Substitutions in a minibinder against CheY from Anoxynatronum

The target is CheY, or a CheY-like receiver domain, from Anoxynatronum: MPTTVMVVNDSAFEKMVMGNTLEEMGYHAVLTDEFQVEKVIVQEKPAVVLVNLVMENTTGEQLILRLRQLWPQGAYVLTSCSRDKLEALKDHEALSGIMATPVTRDRLRRVMDEVIKAI

The starting binder is: DLEELYERLADFVKARERKGDGDERFSEKRLKILLEIYIDLVDKLDDLEEKGEDGGDAEEVEERIQKVWKLLDEIFEGIKKKFRRQ

Folding the sequences together gives this model.
């Protein structure tokens, strides 16, 4: 049974690319956004949740704090195209990892290896 | 392979120079062209980072990717808004 990875992002294009990359690597990808994620996360039971830092109505770290209350079993990864913002937040206790975008197979493999090992 | 990527970018710029002719009927063709360019650049970045050849070349590729994905995101969001009304 493939590991479920949830992608939370406002960008339809970025979700499509992340989803395709995840599935090529053998994961089951669930694509959602800031408006739906709280409604579906417990039912989807993701092992890993990739949350984009910049969204229209919330930031990724604020959303992760709320999601951890609903689904504490998941590993939470903050993603951003801004390496400086990721570095500033890398030690935030709510994060299981960080990943720079644009997504590549290598970047995704490295973060998944890191967060799955910690589980 | 950089010359091939630049040729694809040159083709994109040529299509873009018809500005105002960004007819909705042609947006999917431009999306496919931009997707091919994006995928090729991401594959190149992936190869560079896997080999540990970070630095100037990888940073340049990443900057190109960011420019291309912004164009793709704008087009894709335009397509999404069109179908959301249905």
């Amino acid at each position: 049974m493939p590991t479920t990875v949830m992608v939370v992002n406002d960008s339809a294009f970025e979700k499509m690319v992340m989803g395709n990359t995840l599935e090529e690597m053998g994961y089951h990808a669930v694509l959602t956004d800031e408006f739906q994620v709280e409604k579906v996360i417990v039912q989807e039971k993701p092992a890993v949740v990739l949350v984009n830092l910049v969204m229209e109505n919330t930031t990724g770290e604020q959303l992760i704090l709320r999601l951890r209350q609903l689904w504490p079993q998941g590993a939470y990864v903050l993603t951003s195209c801004s390496r400086d913002k990721l570095e500033a937040l890398k030690d935030h206790e709510a994060l299981s990892g960080i990943m720079a975008t644009p997504v590549t197979r290598d970047r995704l493999r490295r973060v998944m290896d890191e967060v799955i090992k910690a589980i | 392979d950089l010359e091939e990527l630049y040729e694809r970018l040159a083709d994109f710029v040529k299509a873009r120079e018809r500005k105002g002719d960004g007819d909705e009927r042609f947006s999917e063709k431009r999306l496919k062209i931009l997707l091919e360019i994006y995928i090729d650049l991401v594959d190149k970045l992936d190869d560079l980072e896997e080999k540990g050849e970070d630095g100037g070349d990888a940073e340049e590729v990443e900057e190109r990717i960011q420019k291309v994905w912004k164009l793709l995101d704008e087009i894709f969001e335009g397509i999404k808004k069109k179908f959301r009304r249905q």

All structures and binding changes here are computer predictions, not laboratory measurements.

1. The first mutant has isoleucine in place of binder Val42, alanine in place of Leu45 and tyrosine in place of Phe76. Val42 and Leu45, on helix 2, rest against the target's Thr104, while Phe76, on helix 3, covers its Ala12, Phe13 and Met16. Under these substitutions, the predicted interface becomes much weaker. No reliable pose emerges. Reshaping the Thr104 contact or bringing a hydroxyl onto a nonpolar patch could each be responsible.

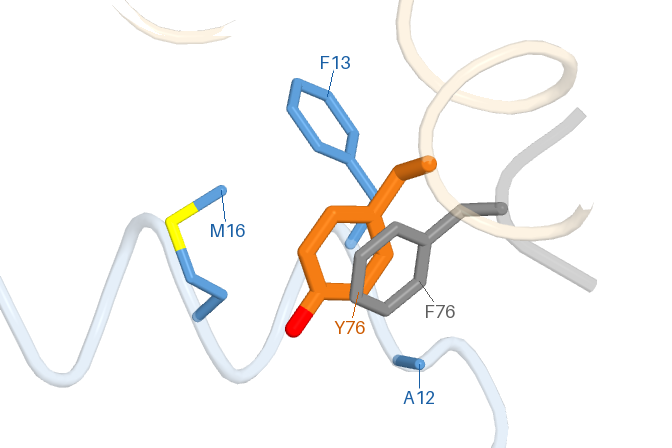
Tyrosine in place of Phe76 beside target Ala12, Phe13 and Met16, with the old side chain gray, the new one orange and target residues blue. Dashes in these pictures mark polar contacts in a single prediction; the description keeps to bonds found in a majority of the models.

2. Proline goes in place of Ile65, which touches target Pro102, and lysine in place of Phe76. This mutant's predicted affinity falls sharply, and the model cannot place it with confidence. Proline probably disrupts helix 3, and lysine brings a charge to the greasy patch that Phe76 covered.

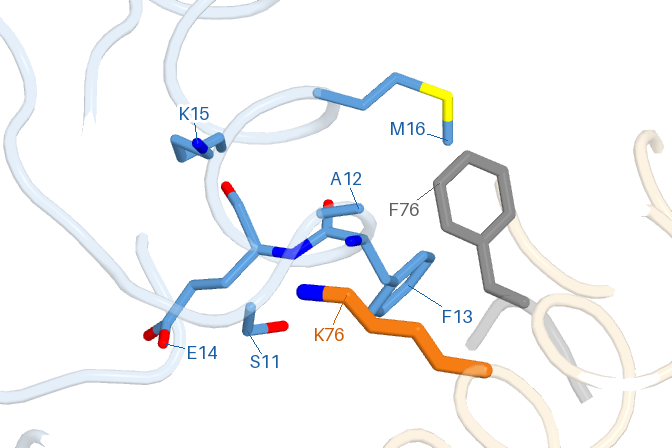
Lysine in place of Phe76, overlaid on the earlier pose near target Ala12, Phe13 and Met16.

3. Here phenylalanine replaces Tyr38, and tyrosine replaces both Asp46 and Phe76. On helix 2, Tyr38 contacts target Phe13 and Val17, while Asp46 touches Thr104 and hydrogen-bonds to the backbone of target Asp106. By the model's reckoning, this is a far weaker binder than the working design, still the starting sequence. Its pose is uncertain. A bulky ring is unlikely to reproduce Asp46's hydrogen bond, though Tyr76 is also a repeat suspect.

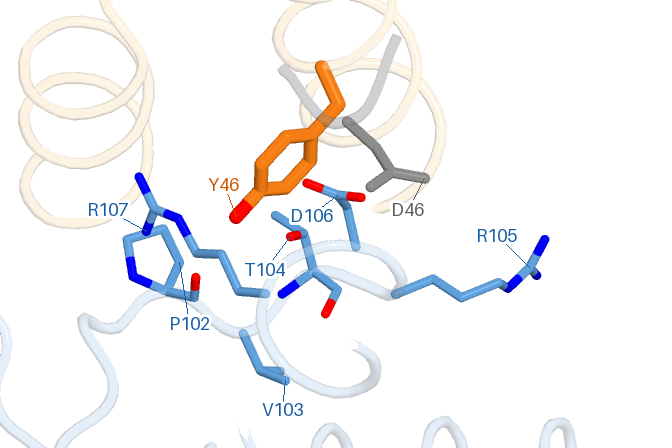
Tyrosine in place of Asp46, overlaid on the earlier pose near target Thr104, Arg105 and Asp106.

4. Now try lysine in place of Trp69 and leucine in place of Phe76, both helix 3 residues that lean on target Phe13. The modelled interface is neither stronger nor weaker, so the working design stays. Lys69 lies against target Phe13 and Glu14, and Leu76 keeps only Phe13. Binder Leu5 gains target Met16 and binder Arg8 pairs with Glu23, while Asp46 loses Thr104. Aliphatic carbon can apparently substitute for these rings, perhaps helped by helix 1.

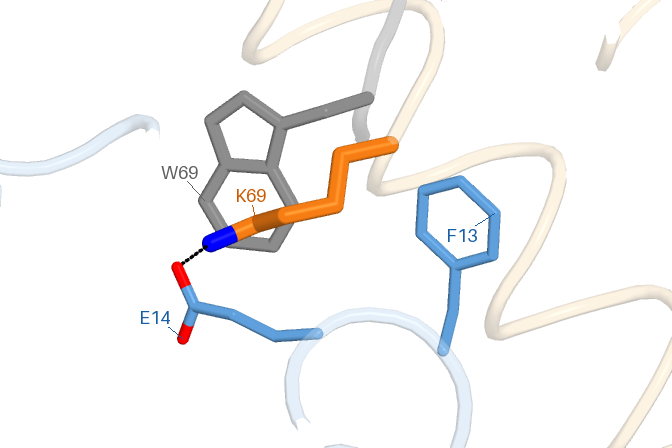
Lysine in place of Trp69, with target Phe13 and Glu14.

5. This mutant has aspartate in place of Glu49, asparagine in place of Glu62 and leucine in place of Asp73. Both glutamates form salt bridges with target Arg83 and Arg107, Glu62 also touches Pro102, and Asp73 hydrogen-bonds to target Ser11. Computed affinity drops steeply, leaving no dependable pose. Shortening one acid and neutralizing the other probably undermines the arginine pairing, and leucine cannot make the side-chain bond to Ser11.

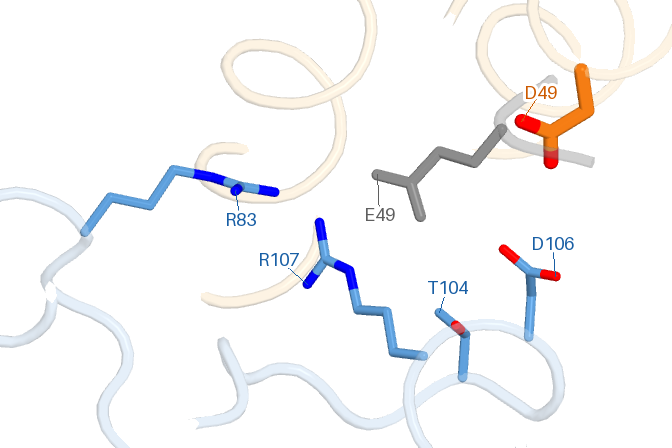
Aspartate in place of Glu49, overlaid on the earlier pose near target Arg83, Asp106 and Arg107.

6. Alanine goes in place of Ile65, over target Pro102, and leucine again in place of Phe76, over Ala12, Phe13 and Met16. The model rates this about as good a binder as the working design, and it is not adopted. Ala65 only grazes Pro102, but binder Tyr38 and Gln66 now reach that proline. Leu76 holds target Phe13 while Leu5 picks up Met16. Neighbours seem able to compensate for the smaller side chains.

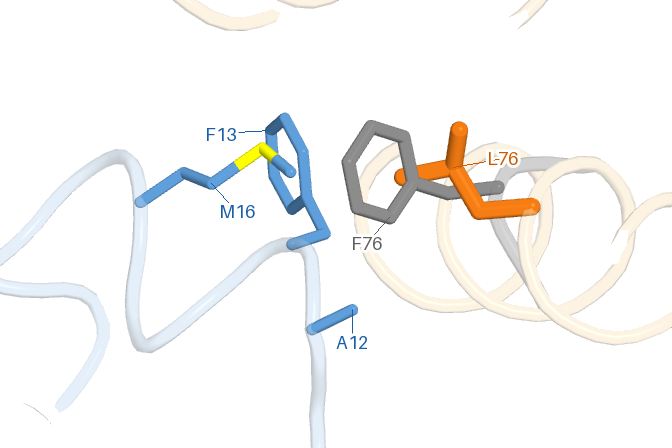
Leucine in place of Phe76, with target Ala12, Phe13 and Met16.

7. Next come lysine in place of Leu35, a helix 2 contact for target Phe13, and glutamate in place of Asp73, the partner of target Ser11. The predicted interface becomes much weaker, with no trustworthy pose. Burying a charge beside Phe13 is a plausible cause, although the longer acid may also fit Ser11 poorly.

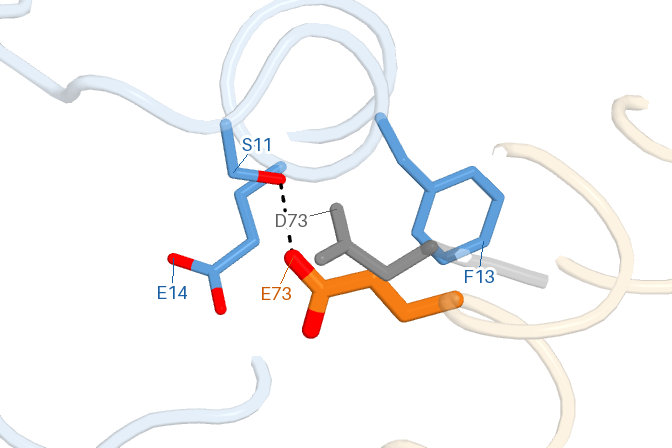
Glutamate in place of Asp73, with target Ser11, Phe13 and Glu14.

8. Valine in place of Leu72 and alanine in place of Phe76 shrink two helix 3 side chains that meet target Phe13. Expected affinity decreases, and the binder's placement becomes uncertain. Leucine was tolerated at 76, but this pair probably leaves too little nonpolar surface around the target's ring.

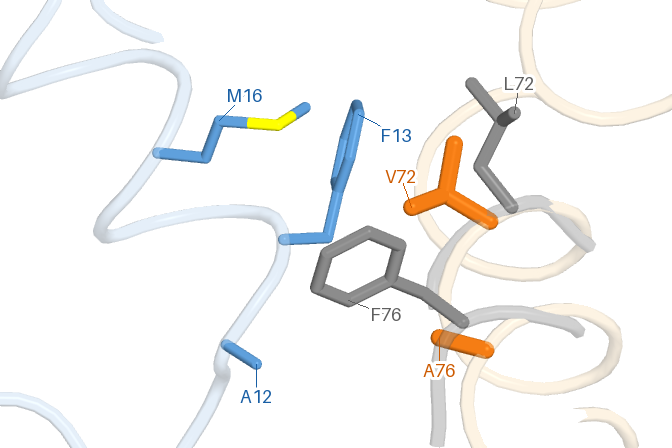
Valine in place of Leu72 and alanine in place of Phe76, overlaid on the earlier pose near target Ala12, Phe13 and Met16.

9. Proline in place of Glu49 and arginine in place of Glu62 change both acids that pair with target Arg83 and Arg107. By the model's reckoning, this is a far weaker binder, and no convincing complex forms. Arg62 would face like charges, while proline both removes an acid and is likely to distort helix 2.

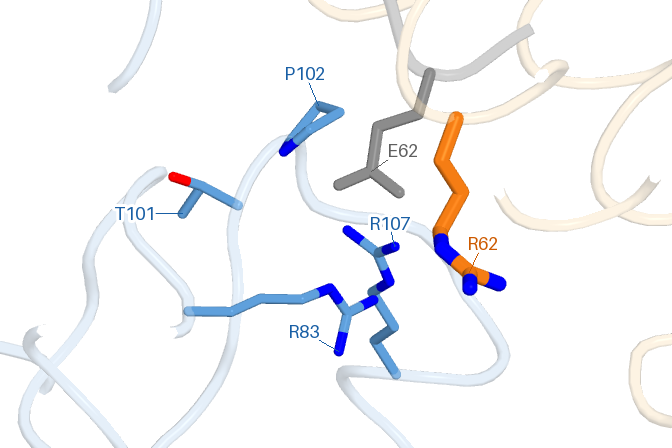
Arginine in place of Glu62, overlaid on the earlier pose near target Arg83, Pro102 and Arg107.

10. This mutant carries glycine in place of Asp1, at the N-terminus, and lysine in place of Glu59, on helix 3. Neither original residue holds a steady target contact. The predicted interface becomes stronger, and this is the new working design. Gly1 brushes target Asn20 and Glu24, while Lys59 makes no lasting contact. Binder Leu5 gains target Val17, Arg8 bridges to Glu23, and Asp46 touches Arg105. Removing an acid near the target's Glu23 and Glu24 may help helix 1 settle, though neither substitution is tested alone.

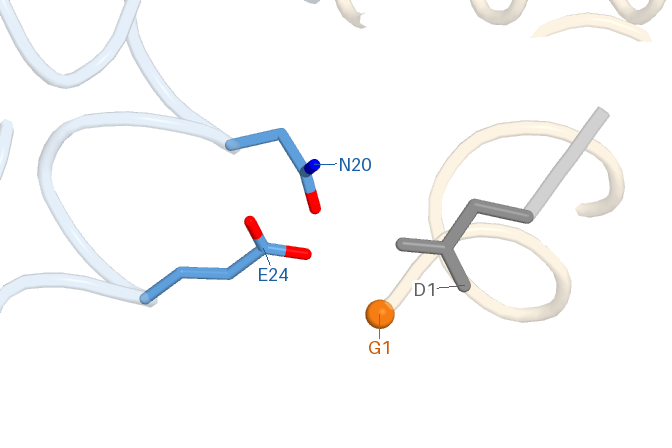
Glycine in place of Asp1 near target Asn20 and Glu24, with the old binder overlaid on the new pose.

11. Methionine goes in place of Leu9, which sits on helix 1 against target Phe13 and Met16, and aspartate in place of Glu49, the partner of Arg83 and Arg107. Predicted affinity decreases. Asp49 keeps both salt bridges, but the pose shifts: Met9 has no steady contact, and binder Arg8 and Phe12 lose target Glu23 and Ala12 respectively. Perhaps the shorter acid reaches the arginines only by pulling the binder out of position.

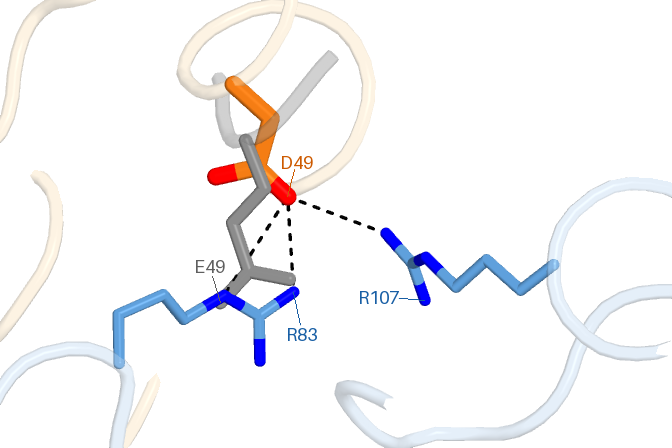
Aspartate in place of Glu49 near target Arg83 and Arg107, with the old binder overlaid on the new pose.

12. Here we have phenylalanine in place of Tyr6, isoleucine in place of Leu31 and glutamine in place of Glu63, one per helix and none in steady contact with the target. The model finds this about as good a binder as the working design, which stays. The new residues also remain off the interface, though binder Phe12 loses target Ala12. Conservative changes at these sites apparently matter little.

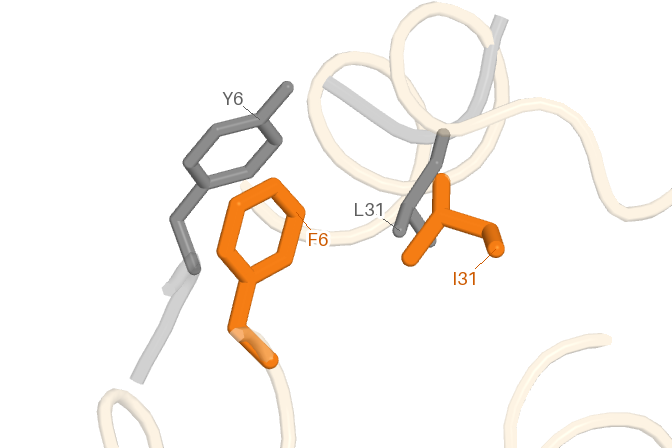
Phenylalanine in place of Tyr6 and isoleucine in place of Leu31, with the old binder overlaid on the new pose and no target residue near enough to draw.

13. Tryptophan replaces Leu9, which touches target Phe13 and Met16, and arginine replaces Trp69, now against Ser11, Phe13 and Glu14. The computed interface is neither stronger nor weaker, and the mutant is set aside. In a shifted pose, Trp9 keeps Met16 and Arg69 keeps Glu14. Binder Leu5 moves onto target Phe13 and Leu2 onto Val17, which may offset losses such as Arg8's salt bridge.

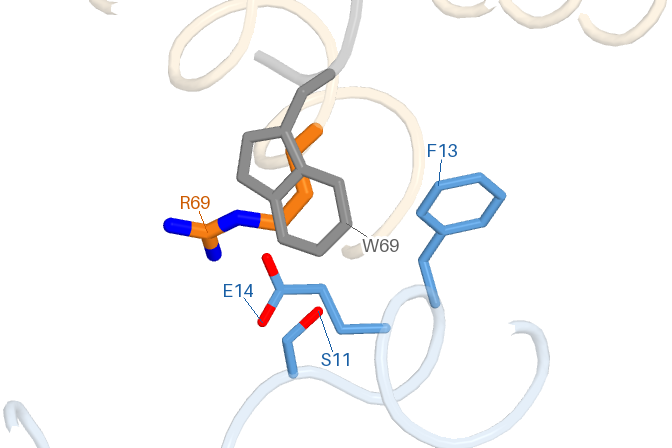
Arginine in place of Trp69, with target Ser11, Phe13 and Glu14.

14. This mutant has valine in place of Leu45, against target Thr104, plus leucine in place of Gly55 and isoleucine in place of Ala58, helix 3 positions without steady contacts. Its predicted affinity increases, and it becomes the working design. Val45 retains Thr104, Leu55 lies against target Arg83, and Ile58 skims Arg83 and Arg107. Binder Gly1 gains backbone hydrogen bonds to target Asn20 and Glu24, while Phe12 loses its hold on Ala12 and Met16. Nonpolar cover for the arginines' carbon chains may help, as may replacing a glycine within a helix.

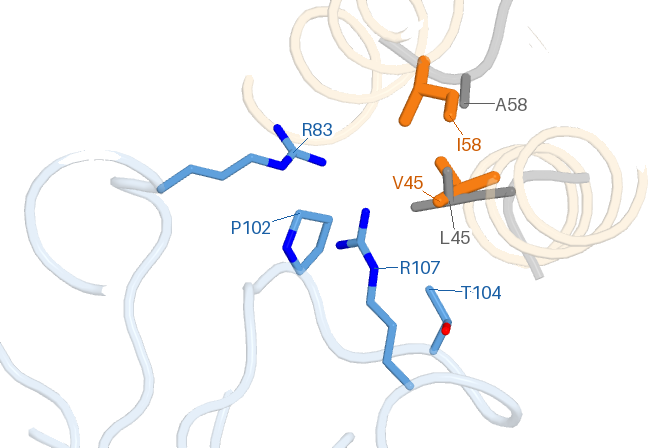
Valine in place of Leu45 and isoleucine in place of Ala58, with target Arg83, Pro102, Thr104 and Arg107.

15. Now alanine goes in place of Leu5, aspartate in place of Gln66 and lysine in place of Trp69. Leu5 spans target Met16, Val17 and Asn20, Gln66 has no regular partner, and Trp69 touches target Phe13. By the model's reckoning, this is a far weaker binder, with no settled pose. Lys69 was tolerated in mutant 4, so losing Leu5's packing is a likelier cause, though Asp66 could contribute.

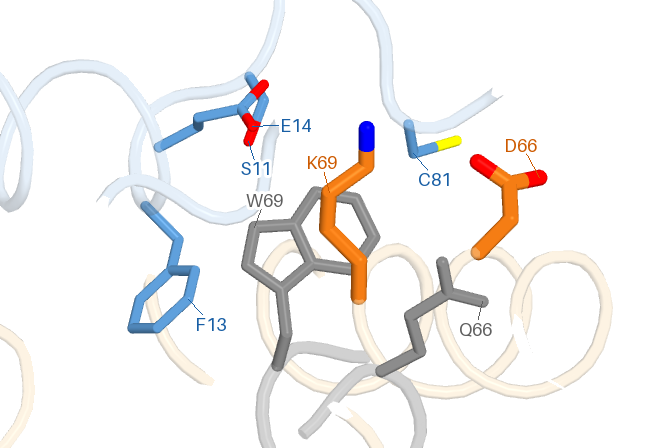
Lysine in place of Trp69 and aspartate in place of Gln66, with target Ser11, Phe13, Glu14 and Cys81.

16. Glutamate replaces Asp46, which hydrogen-bonds to target Thr104 and the backbone of Arg105 and Asp106, and asparagine replaces Lys80, which just reaches target Ala12. The predicted interface becomes weaker. Glu46 keeps the backbone bonds but loses the one to Thr104, binder Val45 also leaves Thr104, and Asn80 has no steady contact. The extra methylene may push helix 2 off this target loop.

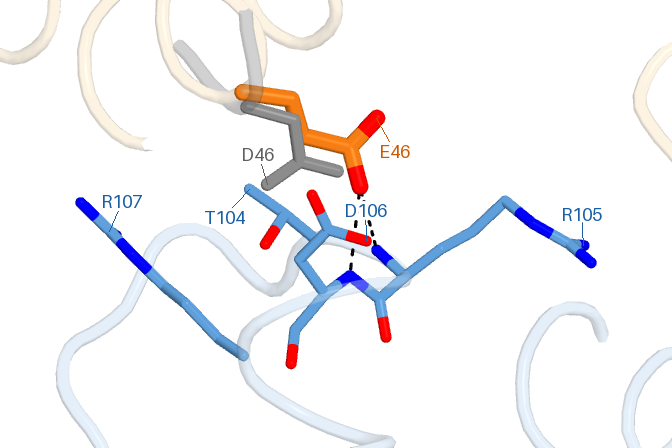
Glutamate in place of Asp46, with target Thr104, Arg105, Asp106 and Arg107.

17. This mutant puts arginine in place of Leu9, glycine in place of Asp46 and phenylalanine in place of Leu72. The originals contact target Met16, the Thr104 to Asp106 loop and Phe13, respectively. Modelled affinity falls sharply, and no pose is credible. Glycine removes the carboxylate that grips the loop, but a charge beside Met16 or crowding at Phe13 could also hurt.

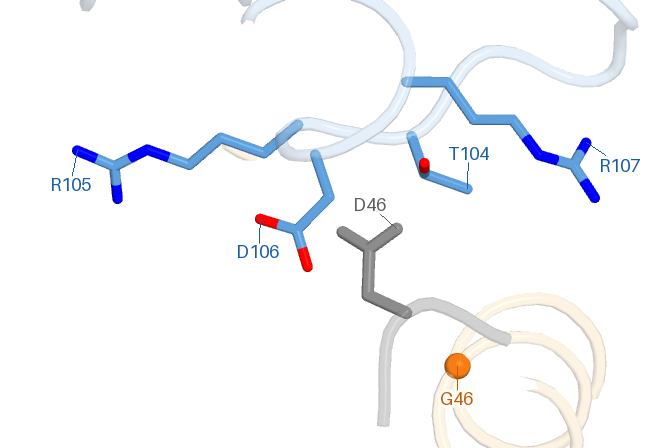
Glycine in place of Asp46, with target Thr104, Arg105, Asp106 and Arg107.

18. Methionine in place of Leu9, which touches target Met16, is paired with aspartate in place of Gln66, which has no steady contact. The model rates this a stronger binder, and it becomes the working design. Met9 reaches both Phe13 and Met16, and binder Phe12 regains target Ala12 and Met16, although the bonds from Gly1 to Asn20 and Asp73 to Ser11 disappear. Asp66 has no contact to explain the gain. Flexible methionine may fill the patch better in this pose, but mutant 11 shows that it is no guarantee.

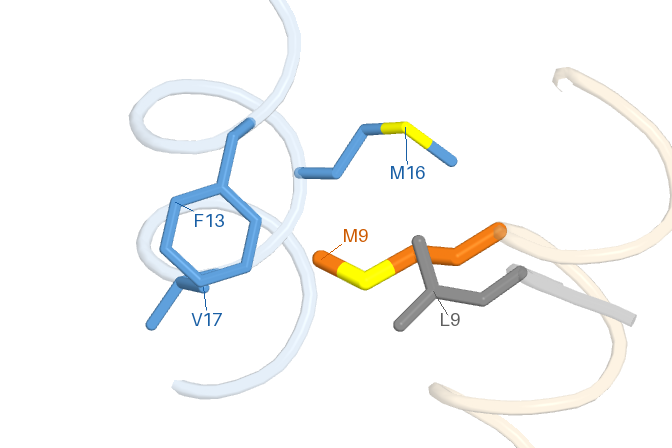
Methionine in place of Leu9, with target Phe13, Met16 and Val17.

19. Here glutamate replaces Asp46, aspartate replaces Glu49 and isoleucine replaces Leu72. Asp46 bonds to the target's Thr104 loop, Glu49 now bridges target Arg83, Arg107 and Arg110, and Leu72 touches Phe13. The predicted interface becomes much weaker. Glu46 loses the loop hydrogen bonds, Asp49 retains only Arg107, and binder Val42 and Val45 both leave Thr104. Ile72 still meets Phe13, so the acids' altered reach looks like the main problem.

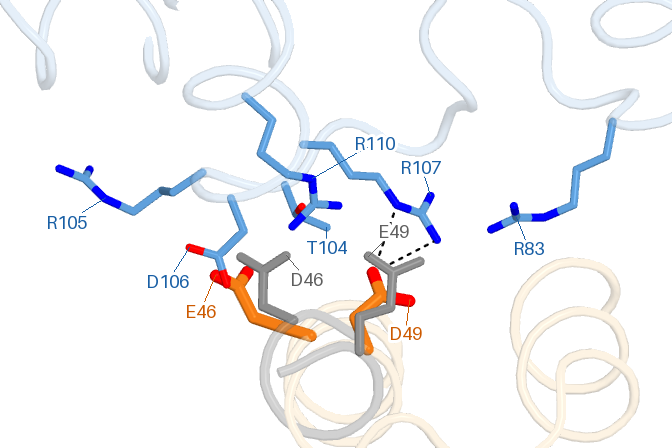
Glutamate in place of Asp46 and aspartate in place of Glu49, with target Arg83, Thr104, Arg105, Asp106, Arg107 and Arg110.

The best design overall is mutant 18, with a confidently modelled interface and far better predicted binding than the start. It carries Gly1, Met9, Val45, Leu55, Ile58, Lys59 and Asp66: GLEELYERMADFVKARERKGDGDERFSEKRLKILLEIYIDLVDKVDDLEEKGEDLGDIKEVEERIDKVWKLLDEIFEGIKKKFRRQ

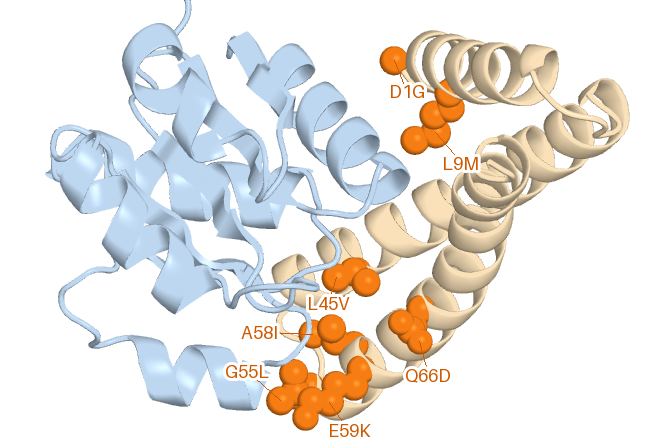
The final complex, with the target pale blue, the binder pale orange and side chains that differ from the start as orange spheres.

So what does this target want? The predictions favor a nonpolar cradle around its Phe13 and Met16, built from binder Leu5, Met9, Phe12, Leu35, Tyr38, Leu72 and Phe76, with Arg8 pairing with target Glu23 at the edge. There is some latitude: position 69 tolerates lysine or arginine for tryptophan, 76 tolerates leucine, and 65, over target Pro102, tolerates alanine.

At the other end, they favor aspartate at binder position 46 for hydrogen bonds to the target's Thr104 loop, with valines at 42 and 45 against Thr104. Glutamates at 49 and 62 suit the target's arginine cluster, with Leu55 alongside Arg83. Length appears to matter as well as charge, since every mutant with Glu46 or Asp49 fared worse.

The predictions argue against prolines in the interface helices, a positive charge at 62, charged or polar side chains at 35 and 76, and trimming Leu5 or Leu72 and Phe76 together. Every substitution was tested in combination, so these preferences for individual positions remain inferences.